The target is an esterase from Hydrogenophaga sp., an enzyme of the family that splits ester bonds. The binder is a minibinder of 69 residues. Each effect reported here is read from how a structure prediction model scores the interface, so structures and outcomes alike are computed, not measured.

Target sequence: MQNAVMIHRLASPARLLLLFHGVGAQPHHLVPLGQALARSRPNTLVASLRAPFASDLGQGWQWFSVREVTEANRPARVAAAMPLFVQAVRDWQASCGVGPEATDLIGFSQGAIMALESTQHAPGLAHSVTAIAGRFAQPPQRPLGDTRVHLVHGSADPVMPVQCARDARDALAALQSPASLDIVDGMGHSIDLRALAAVQRHLPGGTAPAQVPA

Starting design: SDSELELSKDGTVRVKNNYESVYIEIETIEELKEFLEDLNEVDPDLTDEDIEEILDAYKNKKPIKVRLR

The predicted pose of the binder on its target:
């Protein structure tokens, strides 16, 4: 499984945690998040995966092009990328011997869009999806079943408006699939220590919460 | 550079680019070493000199910024 950062490796993991970075970024941008989560999860394999395509932004990687992206064309771009996203998750599950019931996905920004949309395109792929600064590409149409969704978003995010998270929560509630929503007051397009604490509260496998920042 | 590592004097590390920032609190030098090894795993962005400079800054409670590639 090339083009990933192995943040925490073990021979027989009980759980698999996969992290997905945003457009123009690289797997190492989520190492702080992955390391913090791994510290309290000794039985969880943690990896940060690289998106498959060179970014439109001239550096880093992406799942789908953001050039001239609109509300009308985003769903089709996500759908076209989804087979690669699903295959990457399944390859990791097979490699480490962990099934969907013990797989957790965390995406940031574009990575969050892919992780959320995987609940619609490949139901049952993971036990949980945490979307940080994310949105659905289009309103979800399928109940989540046993998959849990956790939304974390900065109230001051100038790139991905916090209303995207509220809309996602409301749409999922309308499908009788309620998601958690943690709004981090004053946070921009970031994962600060408060956002990390929110992720820790919802993610399975933890033994102790992260320290709260001063 | 496109990406940057910032170490604050209190041991908080921020990895950022033009669009996003991610933070972690580092409590020991051993945690910092492990973090830097993980950061460098796939596409090494830090030289041995960069790593030594970051470790020295942490030991001396000095802030530092280092470009990632």
């Amino acid at each position: 499984m090339q083009n990933a950062v192995m943040i925490h490796r073990l021979a027989s993991p009980a759980r698999l945690l996969l992290l997905f970075h945003g457009v123009g970024a690289q797997p190492h941008h989520l190492v702080p998040l992955g390391q913090a989560l791994a510290r309290s999860r000794p039985n969880t394999l943690v990896a940060s995966l690289r998106a498959p395509f060179a970014s439109d932004l001239g550096q880093g990687w992406q799942w789908f092009s953001v050039r001239e992206v609109t509300e009308a064309n985003r769903p089709a771009r996500v759908a076209a990328a989804m087979p690669l996203f699903v295959q990457a998750v399944r390859d990791w599950q097979a490699s480490c011997g962990v099934g969907p019931e013990a797989t957790d996905l965390i995406g940031f920004s574009q990575g969050a869009i892919m992780a959320l949309e995987s609940t619609q395109h490949a139901p049952g792929l993971a036990h949980s999806v945490t979307a940080i600064a994310g949105r659905f590409a289009q309103p979800p149409q399928r109940p989540l079943g046993d998959t849990r969704v956790h939304l974390v978003h900065g109230s001051a995010d100038p790139v991905m408006p916090v209303q995207c998270a509220r809309d996602a929560r409301d749409a999922l509630a309308a499908l009788q699939s309620p998601a958690s929503l943690d709004i981090v007051d004053g946070m921009g397009h970031s994962i600060d220590l408060r956002a990390l604490a929110a992720v820790q509260r919802h993610l399975p496998g933890g033994t102790a919460p992260a320290q709260v920042p001063a | 550079s496109d990406s940057e590592l910032e170490l604050s004097k209190d041991g908080t590390v921020r990895v950022k680019n033009n669009y996003e920032s991610v933070y972690i609190e580092i409590e020991t030098i051993e945690e910092l070493k492990e973090f830097l090894e993980d950061l460098n795993e796939v596409d090494p962005d830090l030289t041995d000199e960069d790593i030594e400079e970051i470790l020295d800054a942490y030991k001396n409670k000095k802030p530092i910024k280092v470009r990632l590639r």

The site centers on a target helix whose exposed face mixes greasy residues (L30, V31, P32, L33, A36) with polar or charged ones (H28, H29, Q35, R39). Beside it lie a strand edge (A4 to I7) and a loop (H189 to D192) leading into L193. The binder meets this surface with its strands, mainly strand 3 (around positions 20 to 25), and with one helix (around positions 31 to 42). The starting design is the first running best, and each design below mutates whichever design holds that place at the time.

## Design 1: positions 38 and 41

True or false: D to E at position 38 with E to Y at position 41 would boost the binder's affinity for the target.

False; predicted affinity goes down, and the starting design remains the running best. Both positions are on the binder's helix. D38 hydrogen-bonds to the target's Q35, while E41 packs against V5 and M6 and its side chain bonds to M6's backbone. The model places neither new side chain with confidence. Tyrosine lacks glutamate's charge and is bulkier, which may cost the contact with M6.

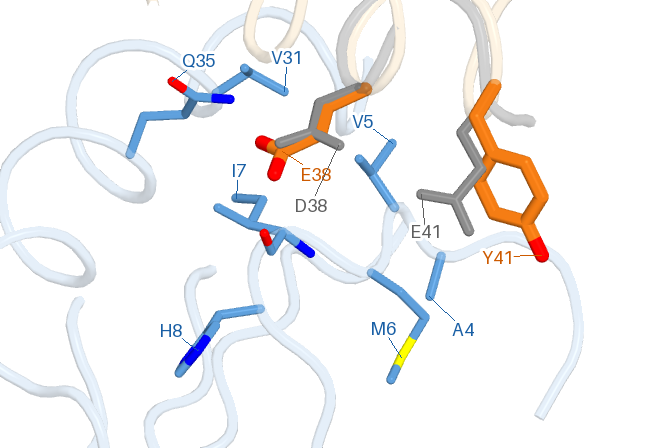
D38E and E41Y laid onto the earlier design's pose, near the target's V5, M6 and Q35, with old side chains gray, new ones orange and target residues blue. Dashes in these pictures mark polar contacts in a single prediction; the discussion ignores those that don't recur across predictions.

## Design 2: positions 35 and 43

Verdict on F to W at position 35 with D to N at position 43?

Detrimental, by prediction; the running best is unchanged. F35, on the binder's helix, rests on the target's V31, P32 and Q35. D43, in the loop after the helix, is only marginally in touch with R50. Tryptophan is also aromatic but larger, so it may not fit where phenylalanine did. The new contacts cannot be read reliably, so this stays a guess.

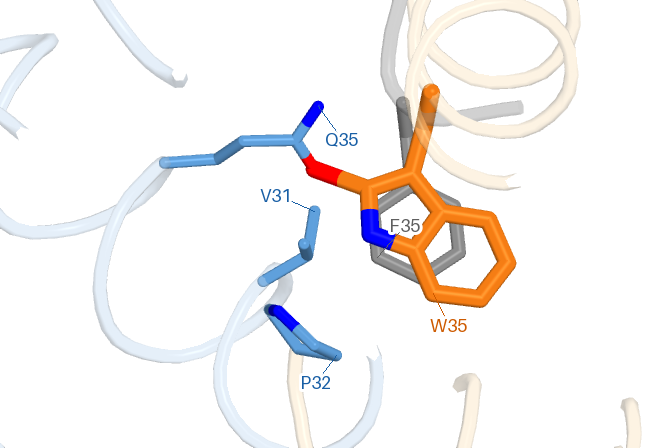
F35W beside the target's V31, P32 and Q35.

## Design 3: positions 23, 25, 31 and 39

Any binding benefit from Y to F at position 23, E to D at position 25, E to Y at position 31 and L to Y at position 39?

None. It's a predicted liability, and the running best stays. Y23 pairs backbone to backbone with the target's I191 and packs on D192 and L193; E25 bonds to R39 through its backbone. On the helix, E31 forms a salt bridge with R39 and L39 covers H28. Tyrosine at 31 cannot keep that salt bridge, a likely part of the loss, but four mutations arrive together and their modelled positions are uncertain.

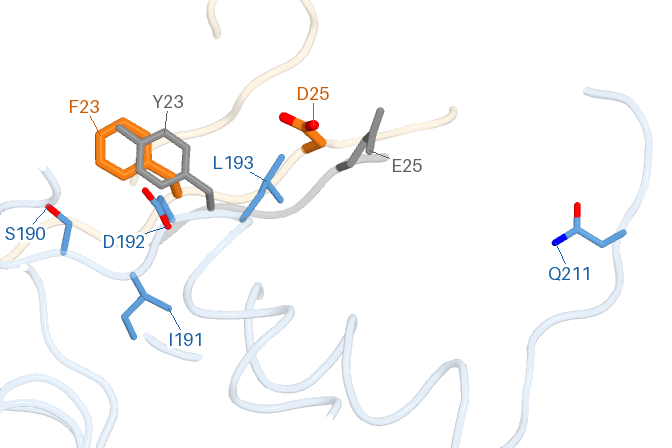
Y23F and E25D near the target's I191, D192 and L193.

## Design 4: positions 19 and 35

Does Y to M at position 19 with F to H at position 35 strengthen how the binder holds onto the target?

No, binding is predicted to get weaker, so the running best is kept. Y19, in a binder loop, packs on the target's L57, and F35 again covers V31, P32 and Q35. Histidine is more polar than phenylalanine, so it probably suits the greasy V31 and P32 less well. No dependable placement exists for either new side chain, and the two effects cannot be separated.

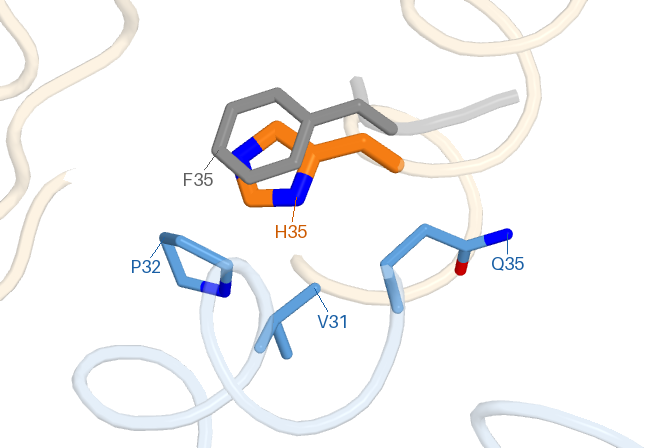
F35H beside the target's V31, P32 and Q35.

## Design 5: positions 23 and 31

Does Y to E at position 23 with E to Q at position 31 compromise recognition of the target?

No, recognition is predicted to improve by a large margin, and this design becomes the running best. E23 keeps the backbone pairing with I191 and the packing on D192 and L193, and its side chain adds a hydrogen bond to L193's backbone. Q31 trades the salt bridge with R39 for a hydrogen bond. The extra bond at L193 may account for some of the gain, though the mutations are not tested apart.

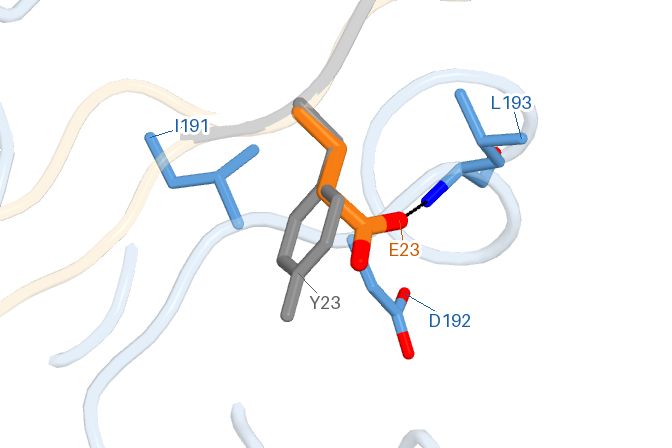
Y23E beside the target's I191, D192 and L193.

## Design 6: positions 24 and 41

How is the thermodynamic favourability of binding affected by I to F at position 24 with E to D at position 41?

It goes down, and steeply, in the prediction; the running best stands. I24, on strand 3, touches the target's P32, Q35, A36 and R39, whereas F24 keeps only P32. On the helix, D41 loses E41's hold on V5 and M6, and Q31's bond to R39 disappears too. Phenylalanine's greater bulk may be what isoleucine's place cannot accept.

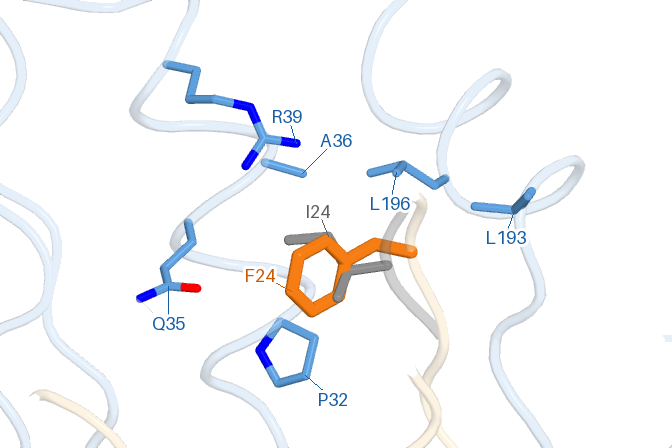
I24F near the target's P32, Q35, A36 and R39.

## Design 7: positions 17 and 35

True or false: N to F at position 17 with F to I at position 35 would boost the binder's affinity for the target.

True, predicted affinity goes up, and this design is the new running best. On strand 2, F17 still packs on the target's H29, now with an aromatic ring, which may suit a histidine. On the helix, I35 touches only Q35, having left V31 and P32. Elsewhere S21's backbone bonds to S190, V22 reaches L33 and E27 forms a salt bridge with R39, while S3 and V15 let go of H29. The credit belongs to the pair.

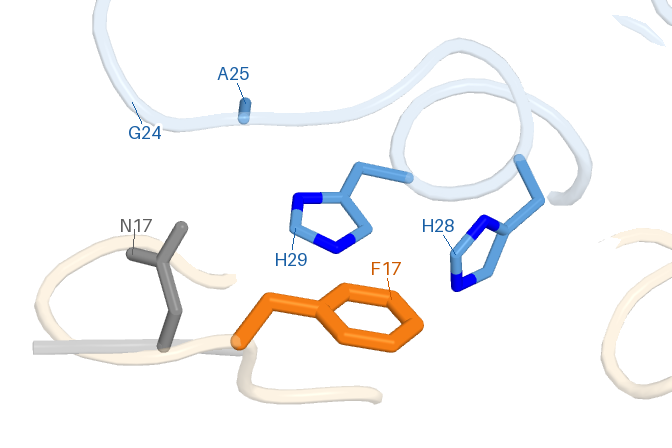
N17F near the target's H28 and H29.

## Design 8: positions 24, 27, 34 and 41

Verdict on I to R at position 24, E to Q at position 27, E to G at position 34 and E to F at position 41?

Detrimental, and strongly so in the prediction; the running best holds. Beforehand, I24 packs on the target's P32 and E27, in a binder loop, pairs with R39. E34 and E41, on the helix, make only slight contact with Q35 and V5. Glutamine has no charge to maintain the salt bridge, which probably hurts, but the model cannot settle the new side chains, and no single mutation can be blamed.

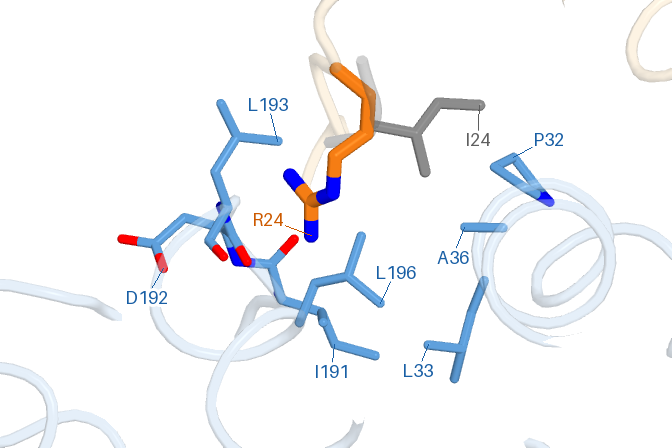
I24R laid onto the earlier design's pose, near the target's P32, A36 and L193.

## Design 9: positions 17 and 41

Any binding benefit from F to I at position 17 with E to S at position 41?

None. It's a large predicted liability, and the running best is retained. I17 still packs on the target's H29 and adds A25, while S41 grazes V5 much as E41 did. What vanishes is S21's pair of hydrogen bonds to S190, some distance from either mutation. Isoleucine has no aromatic ring to offer the histidines, which may matter, yet the direct contacts do not explain so big a drop.

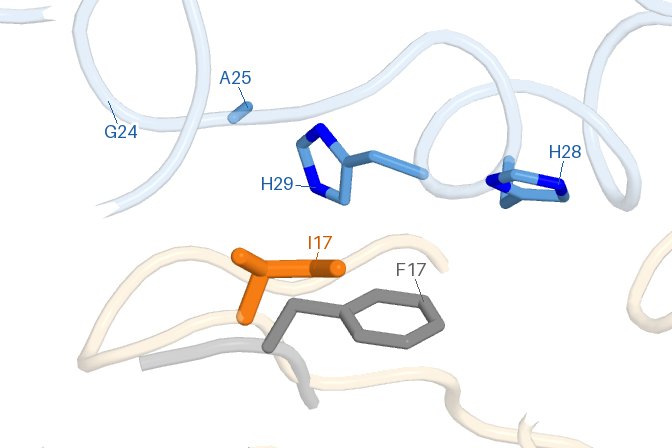
F17I near the target's A25, H28 and H29.

## Design 10: positions 17 and 24

Does F to L at position 17 with I to M at position 24 strengthen how the binder holds onto the target?

No, binding is predicted to become far weaker; the running best carries on. F17 packs on the target's H29 and I24 on P32. Both replacements are greasy, so lost hydrophobicity is a poor explanation. Leucine does remove the aromatic ring, a possible factor, but with no trustworthy pose for either residue the cause stays open.

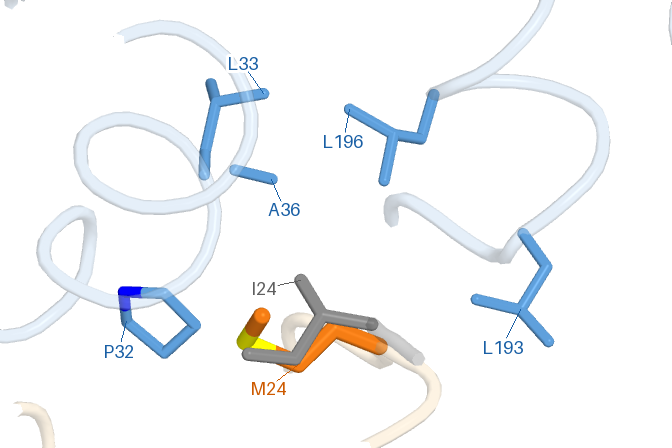
I24M near the target's P32, A36, L193 and L196.

## Design 11: positions 17, 18, 34 and 39

Does F to Y at position 17, N to L at position 18, E to S at position 34 and L to H at position 39 compromise recognition of the target?

Yes, recognition is predicted to be badly compromised, and the running best remains. F17 sits on the target's H29, N18 hardly reaches Q59, E34 hardly reaches Q35, and L39 packs on H28 and V31. Histidine is more polar than leucine and probably suits V31 less. Tyrosine keeps an aromatic ring at 17, so a ring alone does not rescue this design. The new contacts are unresolved.

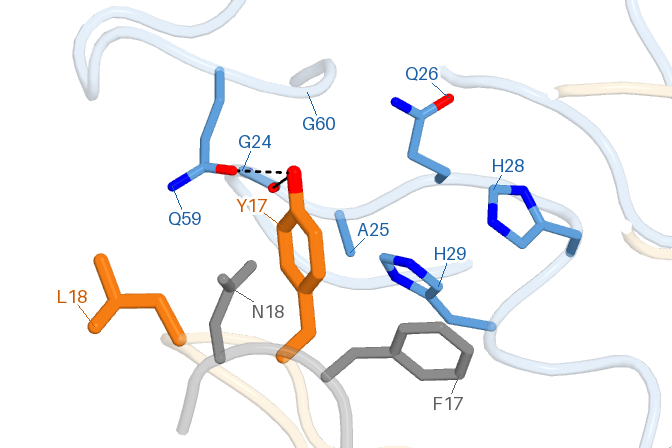
F17Y and N18L near the target's H28, H29 and Q59.

## Design 12: position 22

How is the thermodynamic favourability of binding affected by V to I at position 22?

It goes up, by prediction, and this design becomes the running best. V22, on strand 3, packs on the target's P32, L33 and I191. I22 keeps all three and adds L30. Isoleucine is slightly larger and just as greasy, so it likely covers more of this hydrophobic patch. As the only mutation, it earns the predicted gain by itself.

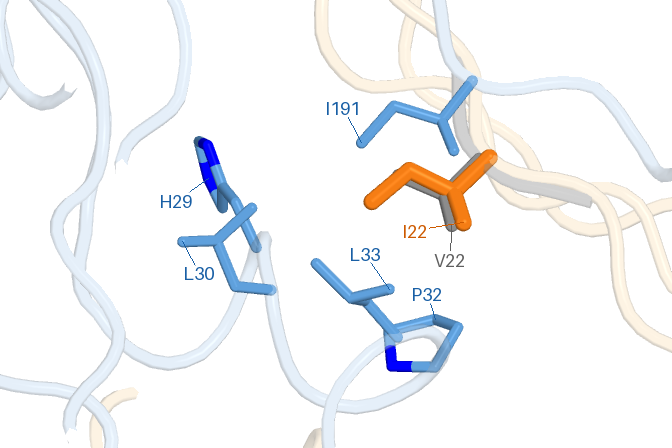
V22I near the target's L30, P32, L33 and I191.

## Design 13: positions 23 and 45

True or false: E to K at position 23 with D to L at position 45 would boost the binder's affinity for the target.

False; predicted affinity stays level, and the running best is not replaced. K23 keeps the backbone pairing with I191 and the packing on L193, but loses D192 and the bond to L193's backbone. L45, in a loop, packs on H28 where D45 hydrogen-bonded to it. E41 gains contacts with V5 and H28, while S21 loses a bond to S190. Gains and losses seem to offset each other.

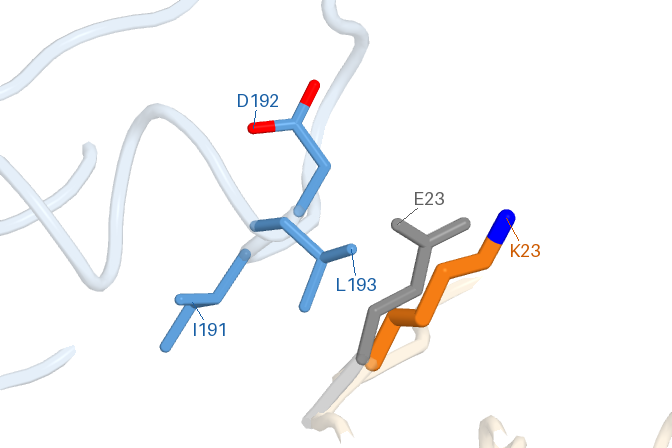
E23K beside the target's I191, D192 and L193.

## Design 14: positions 27 and 41

Verdict on E to P at position 27 with E to H at position 41?

Detrimental, with a large predicted loss; the running best stays in place. E27 makes a salt bridge with the target's R39, and P27 only packs against it. H41 gives up E41's faint contact with V5 and M6. E25's backbone gains a bond to R39, evidently not enough to compensate. Proline carries no charge to pair with arginine, the likeliest reason, though position 41 changes as well.

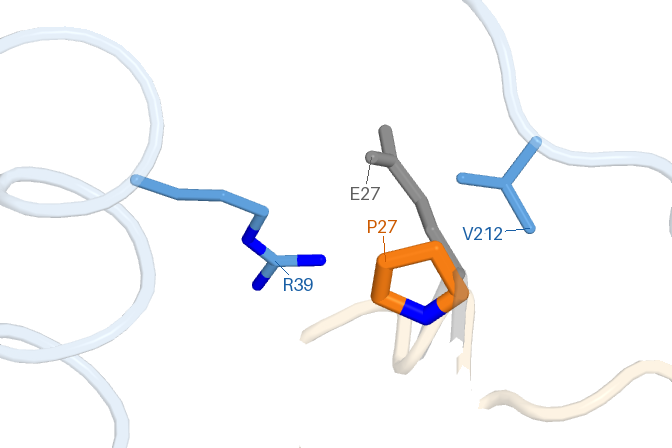
E27P beside the target's R39.

## Design 15: positions 2, 38, 42 and 43

Any binding benefit from D to N at position 2, D to L at position 38, V to Y at position 42 and D to I at position 43?

Yes, a predicted benefit, and this design is the new running best. L38 adds the target's I7 to the V31 contact that D38 already had. Y42 reaches V5 as well as H28, and I43 packs on H28, which D43 scarcely met. N2, like D2, has no steady contact. Trading charge for greasy surface probably suits V31 and I7, but the four mutations share the credit.

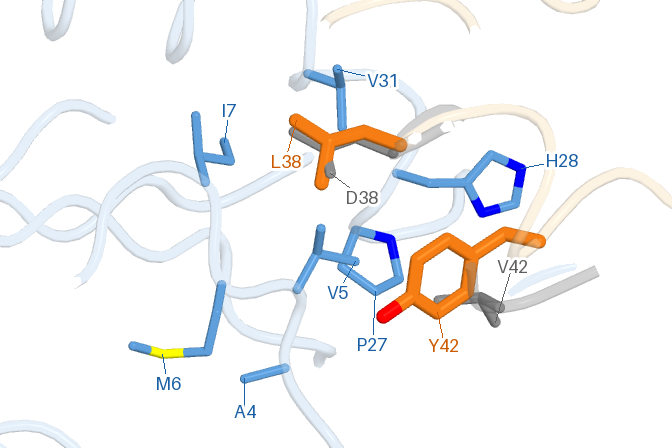
D38L and V42Y near the target's V5, I7, H28 and V31.

## The final design

The last running best is the best overall, predicted to be far better than the starting design. It carries nine mutations: D2N, N17F, V22I, Y23E, E31Q, F35I, D38L, V42Y and D43I.

Final design: SNSELELSKDGTVRVKFNYESIEIEIETIEQLKEILELLNEYIPDLTDEDIEEILDAYKNKKPIKVRLR

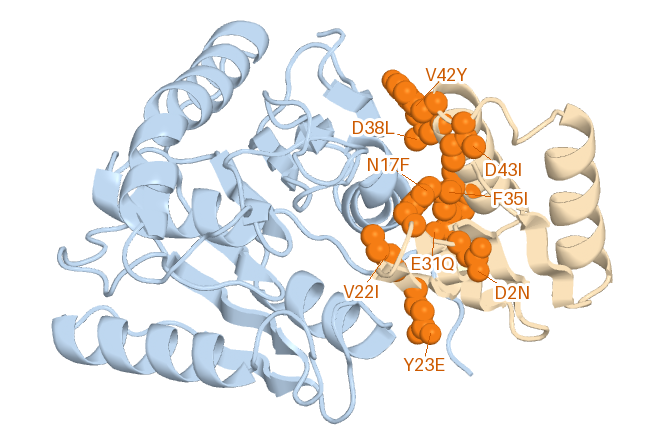
The whole final complex, target pale blue and binder pale orange, with the side chains that differ from the start as orange spheres.

## What this target wants from a binder

The predictions favor a greasy strand 3 against the target helix. Isoleucine at 22 is the one gain tested alone. Isoleucine at 24 also looks worth keeping: F, R and M all appear in much weaker designs, though always with other mutations.

At 23, the backbone pairing with I191 matters alongside the side chain. Glutamate enters with a large gain and lysine holds level, both in company. At 27, keep glutamate for its salt bridge with R39; the designs with Q or P there fall sharply.

At 17, phenylalanine against H29 is favored, while I, L and Y all sit in losing designs. On the helix, glutamine at 31 and isoleucine at 35 arrive with gains, whereas W and H at 35 do not. Leucine at 38, tyrosine at 42 and isoleucine at 43 arrive together, extending greasy contact toward I7, V5 and H28.

Avoid disturbing E41 without reason: Y, D, F, S and H all accompany losses, even though its own contacts are often faint. None of those mutations is tested alone, so this remains a caution rather than a rule.